Interviewer: The target is the bacterial addiction module toxin RelE: MQYDIVKTKRFKTAYKKVSQLKGFKEDIFVQVVTELAEGNALDATYRDHALMGNLRTFRECHLAPDILLLYQIDKNVLTLALVNIGSHASLFR

The starting minibinder is: MRDFTMDELERVVREILAENPDISVEELVEAVYQYFRDNGVSAEVLLENRVEIFYIAILLYSQQ

All structures and effects on binding here are computed estimates, untested by experiment.

The first candidate carries Y55I, in the binder's third helix. What does that tyrosine touch, and what happens without it?

Designer: Y55 rests against target R10, F58, L70 and V83, and hydrogen-bonds to N84 and the backbone of L91. Isoleucine is expected to reduce affinity sharply. No reliable binding arrangement emerges, perhaps because a short, branched side chain cannot cover the same surface as a ring. The starting design remains the template, the best design so far on which each candidate is built.

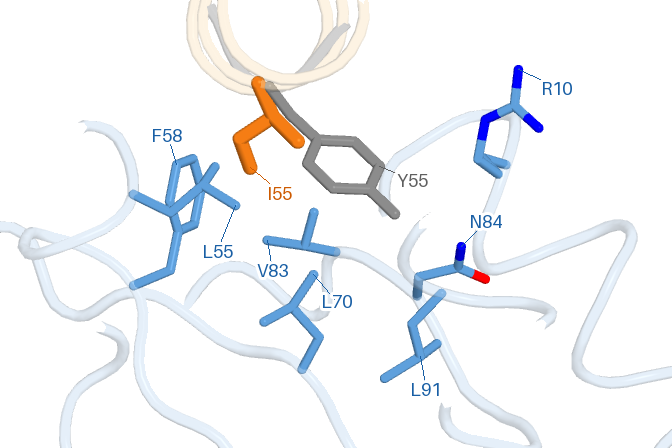
Y55I overlaid on the template's pose near target F58, L70 and V83, with the old side chain gray, the new one orange and target residues blue. These views use one predicted model apiece and draw its polar contacts as dashes; the text follows the consensus of the predictions, so the two can differ.

Interviewer: What about V51R, one turn earlier in that helix?

Designer: Binder V51 sits against target A81. A large loss of affinity is expected, and the binder's placement becomes uncertain. A long, charged arginine probably fits poorly at this small nonpolar contact, so valine stays.

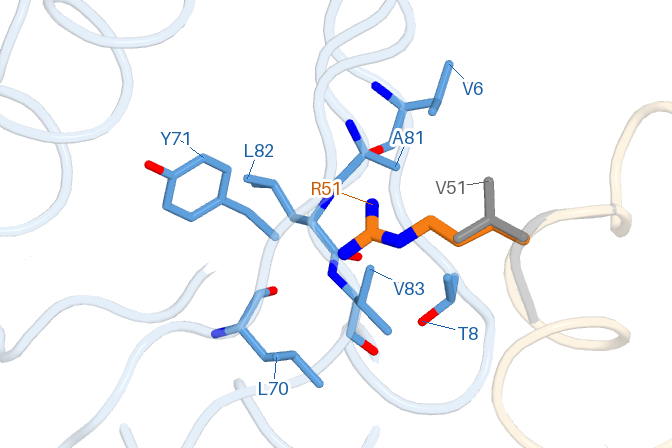
V51R overlaid on the template's pose near target T8, A81 and V83.

Interviewer: How does the pair E52S and I58L fare?

Designer: Both are in helix 3. E52 lies against target T8 and K9 and hydrogen-bonds to the backbone of K9 and R10, while I58 touches target N54 and L55. Together the mutations are expected to reduce affinity greatly, and neither is kept. There is no dependable model of the complex. Serine may be too short to reach the target backbone, but this candidate cannot separate the two changes.

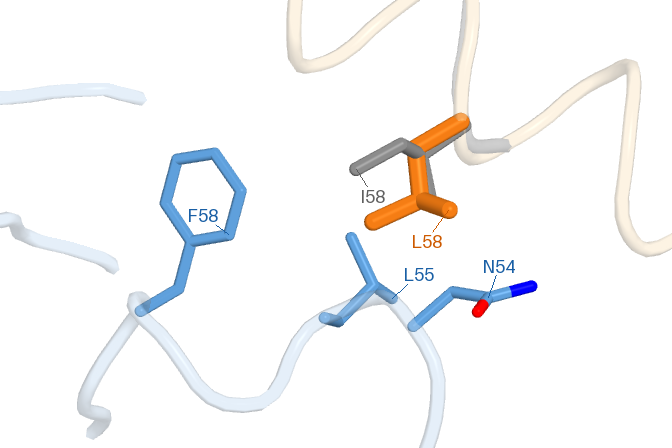
I58L overlaid on the template's pose beside target N54, L55 and F58.

Interviewer: And E52R alone, replacing the glutamate that meets the target backbone?

Designer: Expected affinity falls steeply, with no clear way for the binder to dock. Arginine cannot accept hydrogen bonds as glutamate does, and target K9 and R10 probably repel it. The template keeps E52.

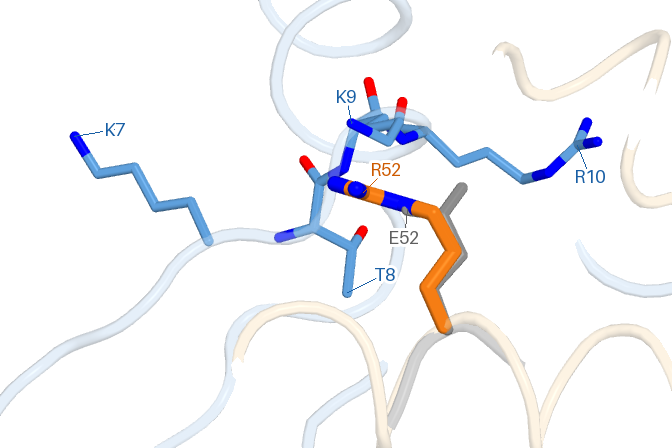
E52R overlaid on the template's pose near target T8, K9 and R10.

Interviewer: Over in helix 1, what does E10D do?

Designer: Binder E10 forms a salt bridge with target R10. Shortening it to aspartate is expected to enhance affinity, and this candidate becomes the template. D10 makes the same salt bridge, so the contacts don't explain the gain. Possibly the shorter side chain gives up less freedom of movement when it pairs.

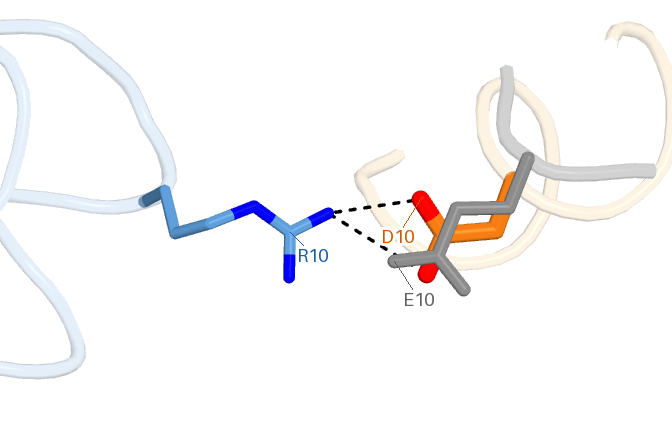
E10D beside target R10.

Interviewer: With D10 in place, what comes of E52N together with I58L?

Designer: These replace the glutamate lying along target T8 to R10 and the isoleucine against target N54 and L55. The pair is expected to reduce affinity severely and is dropped. The predicted placement is unreliable. Asparagine can hydrogen-bond but may lack the necessary reach and charge, although I58L could also contribute.

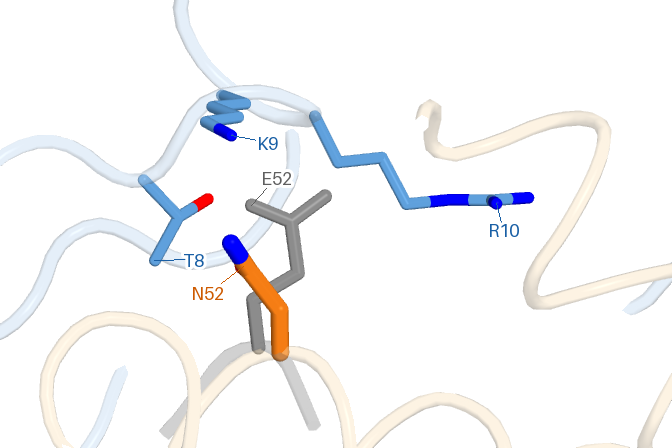
E52N near target T8, K9 and R10.

Interviewer: Suppose that glutamate, next to target K9 and R10, becomes lysine in E52K?

Designer: Much lower affinity is expected, so the template is unchanged. The binder finds no convincing position. As with arginine, the likely trouble is losing a hydrogen-bond acceptor while adding positive charge to an already positive patch.

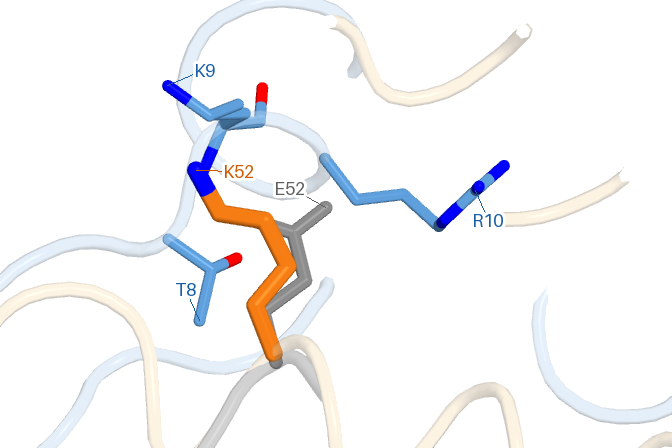
E52K overlaid on the template's pose beside target T8, K9 and R10.

Interviewer: How does Y55I behave on the template containing D10?

Designer: Here Y55 contacts target F58, L70, V83 and N84, with hydrogen bonds to N84 and the L91 backbone. Isoleucine is again expected to reduce affinity sharply and is discarded. The complex is again poorly defined, which suggests that D10 cannot make up for the missing tyrosine.

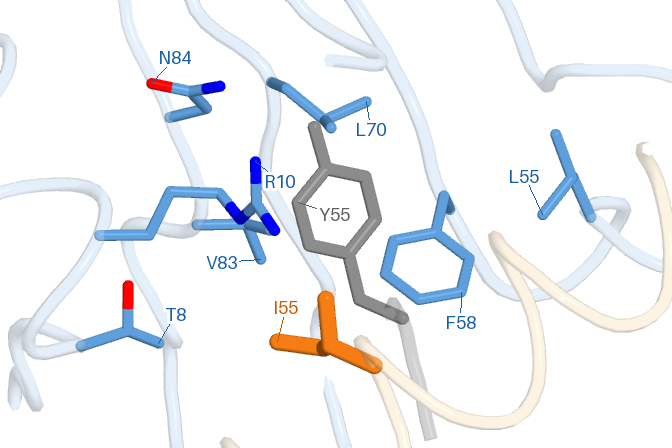
Y55I among target F58, L70, V83 and N84.

Interviewer: What about the neighboring mutation, I56D?

Designer: Binder I56 leans on target R10. Aspartate is expected to leave affinity about the same and is not adopted. D56 forms a salt bridge with R10, and binder Y55 gains contact with target R10 and L55. However, binder D10 loses its own bridge, and binder M6 loses contact with target R10 and T13. The gains and losses plausibly cancel.

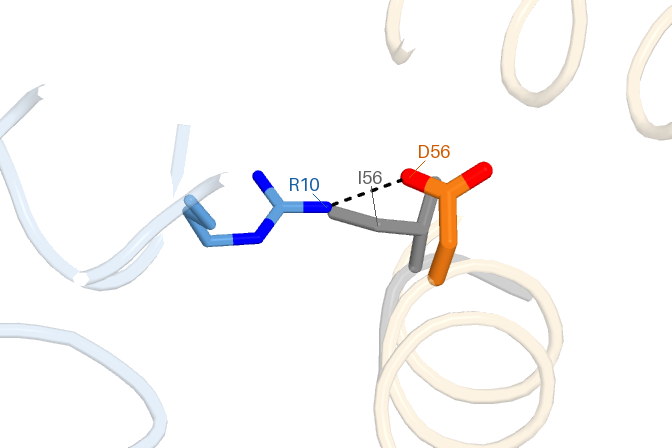
I56D next to target R10.

Interviewer: And I56V combined with I58L?

Designer: The first isoleucine touches target R10, and the second target N54 and L55. No real change in affinity is expected, so both isoleucines stay. V56 only grazes R10, and L58 retains just target L55. Binder Y55 trades target N84 for R10, while binder S62 gains a hydrogen bond to target N54. Since I58L is tolerated here, position 52 is the likelier cause of the earlier paired losses.

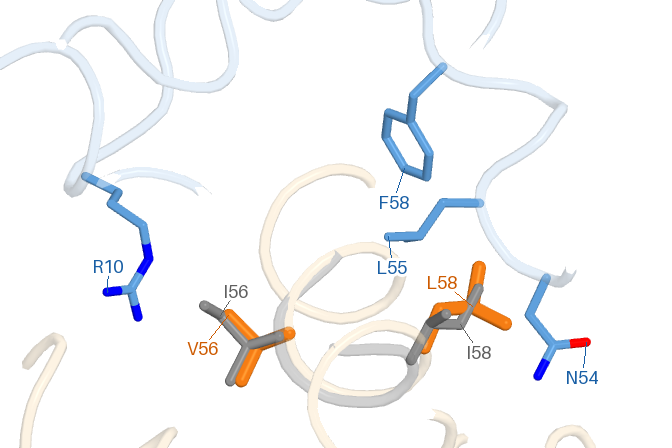
I56V and I58L near target R10, N54, L55 and F58.

Interviewer: Farther along helix 3, what happens with Y61V?

Designer: Y61 only brushes target N54. Expected affinity holds roughly steady, and the template keeps its tyrosine. V61 has no lasting contact with the target. Elsewhere, binder Q63 meets target R93 and binder M6 leaves target K9. The ring at 61 seems to contribute little.

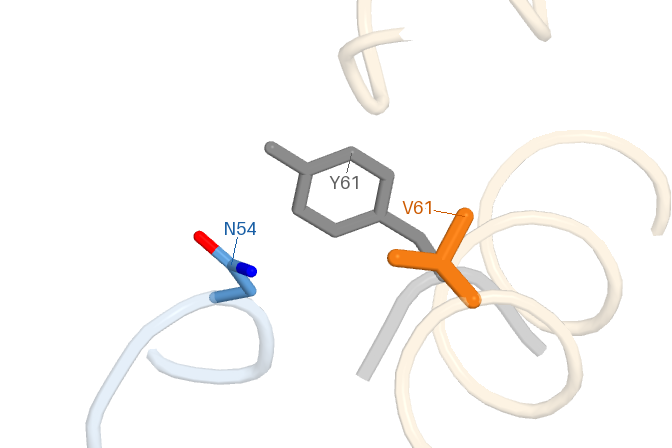
Y61V near target N54.

Interviewer: The next candidate combines F54E and Y55F. What is predicted?

Designer: Binder F54 lies against target F58. Y55 touches target F58, L70, V83 and N84, and hydrogen-bonds to N84 and the L91 backbone. The pair is expected to enhance affinity, and both mutations join D10 in the template.

E54 makes no persistent target contact. F55 gives up the hydrogen bonds and nestles among target L55, F58, L70 and V83, while binder R50 gains a hydrogen bond to target Q72. This hydrophobic patch seems to need the ring more than the hydroxyl, but neither mutation can be credited alone.

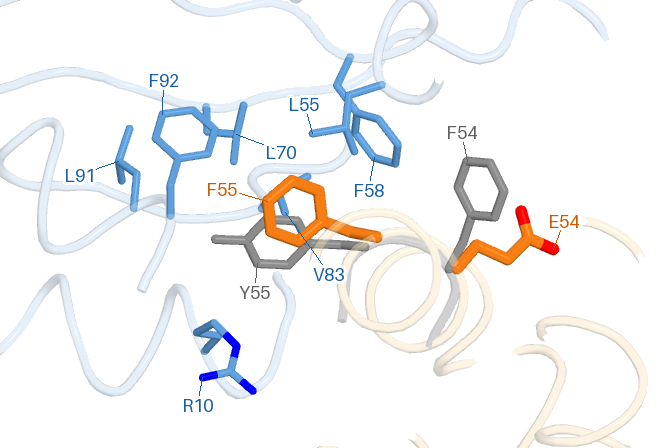
F54E and Y55F with target L55, F58, L70 and V83.

Interviewer: From there, what do E30R and I58A do?

Designer: E30, in helix 2, has no stable partner on the target, whereas I58 touches target N54 and L55. Affinity is expected to stay much the same, and neither is carried forward. R30 also lacks a partner, and A58 keeps both contacts. Binder L59 and Y61 now touch target L55 and N54 respectively, perhaps compensating for the smaller alanine, while binder R50 loses its bond to target Q72.

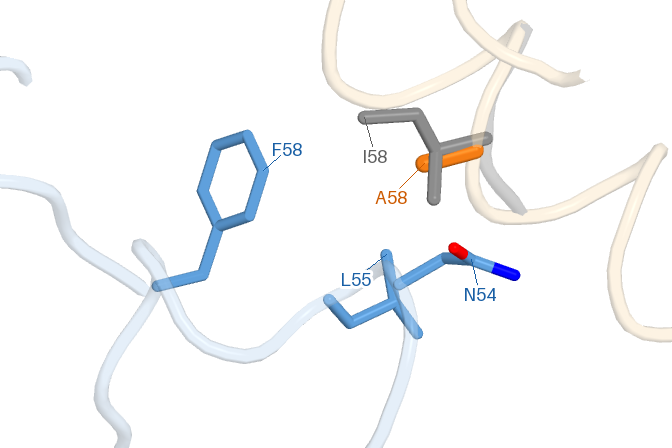
I58A beside target N54, L55 and F58.

Interviewer: What about D22G, in a binder loop?

Designer: D22 makes no sustained contact with RelE. The mutation is expected to have little effect on affinity and is left out. Glycine makes no such contact either, consistent with a position away from the interface.

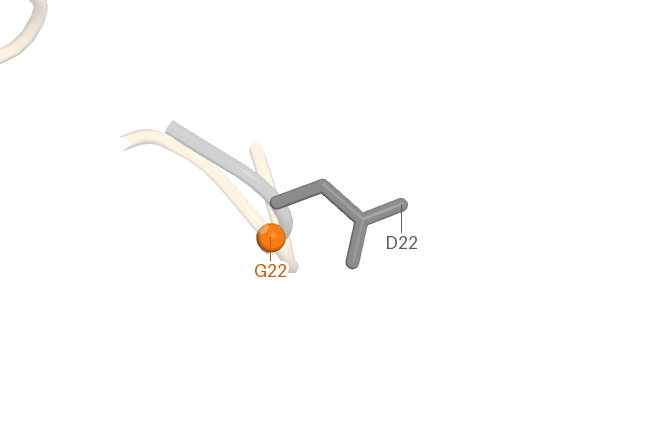
D22G, with no target residue close enough to be drawn.

Interviewer: And V25L, in helix 2?

Designer: V25 just reaches target N54. Predicted affinity is essentially unchanged, so valine remains. The longer leucine settles more fully against N54, but the hydrogen bond between binder R50 and target Q72 disappears, possibly offsetting that contact.

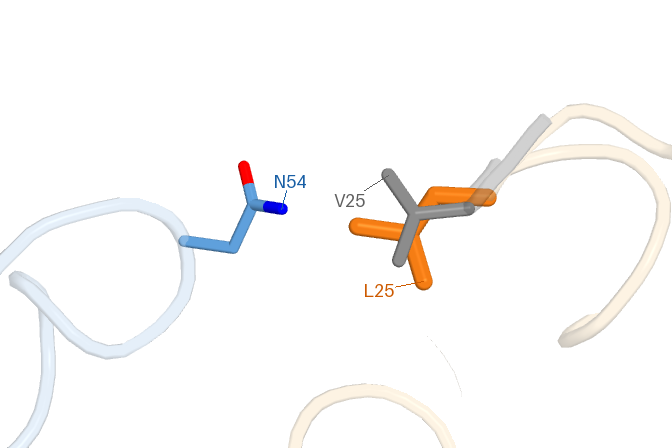
V25L beside target N54.

Interviewer: Back in helix 3, how does L59E fare?

Designer: Binder L59 rests on target F92. Glutamate is expected to reduce affinity, so the template keeps leucine. E59 still touches F92, forms a salt bridge with target R10, and contacts target R93, hydrogen-bonding to its backbone. Binder D10 also pairs with R93, and binder F55 reaches R10. Against that, binder M6 loses target R10 and T13, and binder R50 loses its bond to target Q72. The new polar contacts may not repay those losses and the cost of stripping water from a charge beside an aromatic ring.

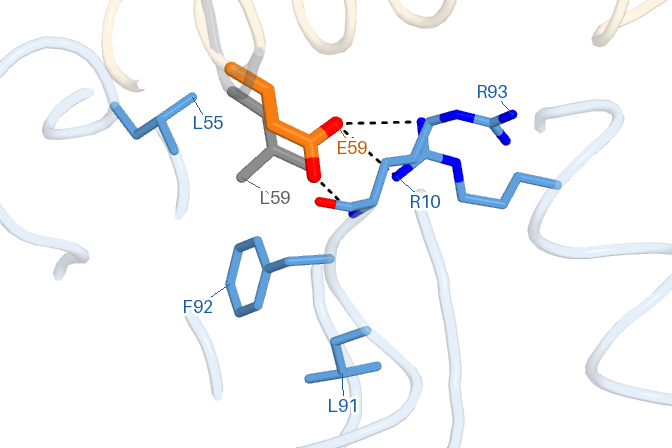
L59E among target R10, F92 and R93.

Interviewer: What happens when R50Y and F55I come together?

Designer: R50, in helix 3, hydrogen-bonds to target Q72 and forms a salt bridge with target D74. F55 covers target L55, F58, L70 and V83. A major reduction in affinity is expected, and both are rejected. No trustworthy complex is predicted. Tyrosine cannot supply the salt bridge and isoleucine removes the ring, so either could matter, though the Y55I results suggest that isoleucine could suffice.

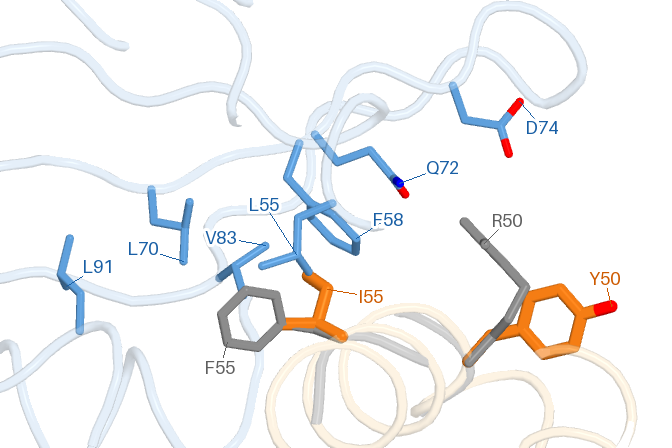
R50Y and F55I overlaid on the template's pose near target F58, L70, Q72, D74 and V83.

Interviewer: What does E52F do?

Designer: In this template, E52 touches target T8 and K9, bonds to the K9 and R10 backbone, and also forms a salt bridge with R10. Phenylalanine is expected to reduce affinity greatly and is not kept. It lies against target T8, R10 and V83 but makes none of those polar bonds. Binder F4 and M6 lose contacts too, while binder D3, E48 and N49 gain some. Nonpolar bulk apparently cannot replace the carboxylate.

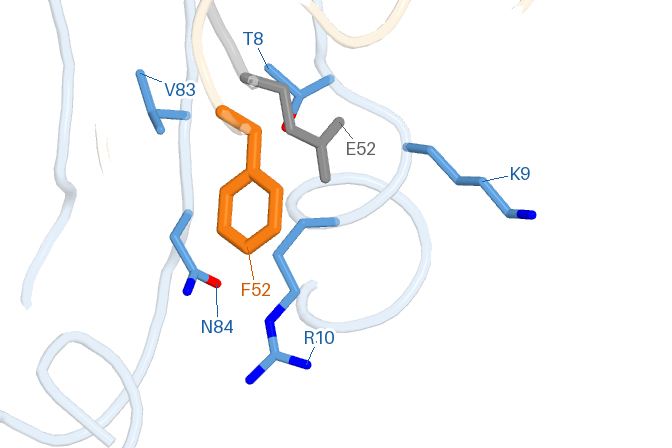
E52F near target T8, K9, R10 and V83.

Interviewer: And F55M, replacing the ring that sits among target L55, F58, L70 and V83?

Designer: Expected affinity drops far below the template's, so F55 stays. Methionine retains only target F58 and V83. Binder V51 and S62 gain contacts, but binder M6, I56 and Q63 lose some. A slender, flexible chain probably fills this patch less well than a flat ring, even though both are hydrophobic.

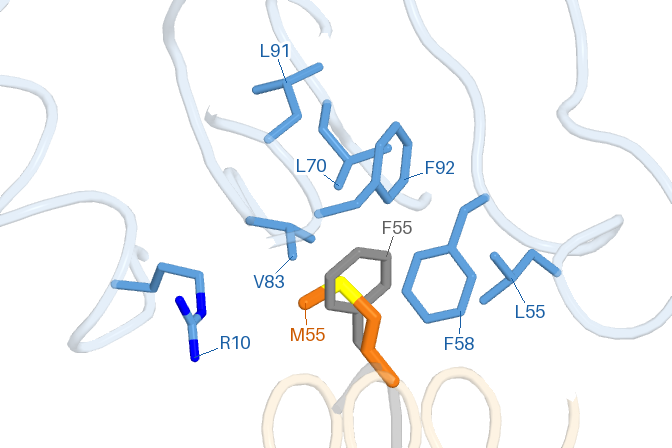
F55M among target L55, F58, L70 and V83.

Interviewer: Which design is best overall?

Designer: The template carrying E10D, F54E and Y55F, which together are expected to enhance affinity greatly over the start. Its sequence is: MRDFTMDELDRVVREILAENPDISVEELVEAVYQYFRDNGVSAEVLLENRVEIEFIAILLYSQQ

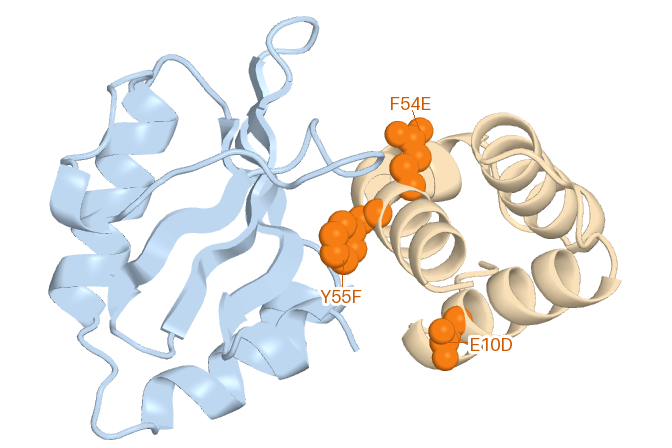
The final complex, with the target pale blue, the binder pale orange and the side chains from E10D, F54E and Y55F as orange spheres.

Interviewer: So what does RelE want from a binder?

Designer: The predictions favor an interface built around helix 3. Binder position 55 calls for an aromatic ring against target L55, F58, L70 and V83, with phenylalanine alongside E54 the best combination seen. Position 52 calls for glutamate, which engages both the backbone of target K9 and R10 and the charge of R10. A small nonpolar residue at 51 suits target A81, and leucine at 59 suits target F92.

Around that center, binder R50 pairs with target Q72 and D74, binder D3, F4 and M6 gather at target K9, and binder Q63 bonds to the backbone of target F92. Aspartate is favored at binder position 10, although its salt bridge is not evident in the final model. Binder positions 22, 25, 30, 56, 58 and 61 tolerate the substitutions tried.

The predictions argue against isoleucine or methionine at 55, positive or neutral replacements at 52, arginine at 51 and glutamate at 59. They favor preserving the ring and the backbone-binding glutamate over simply adding contacts.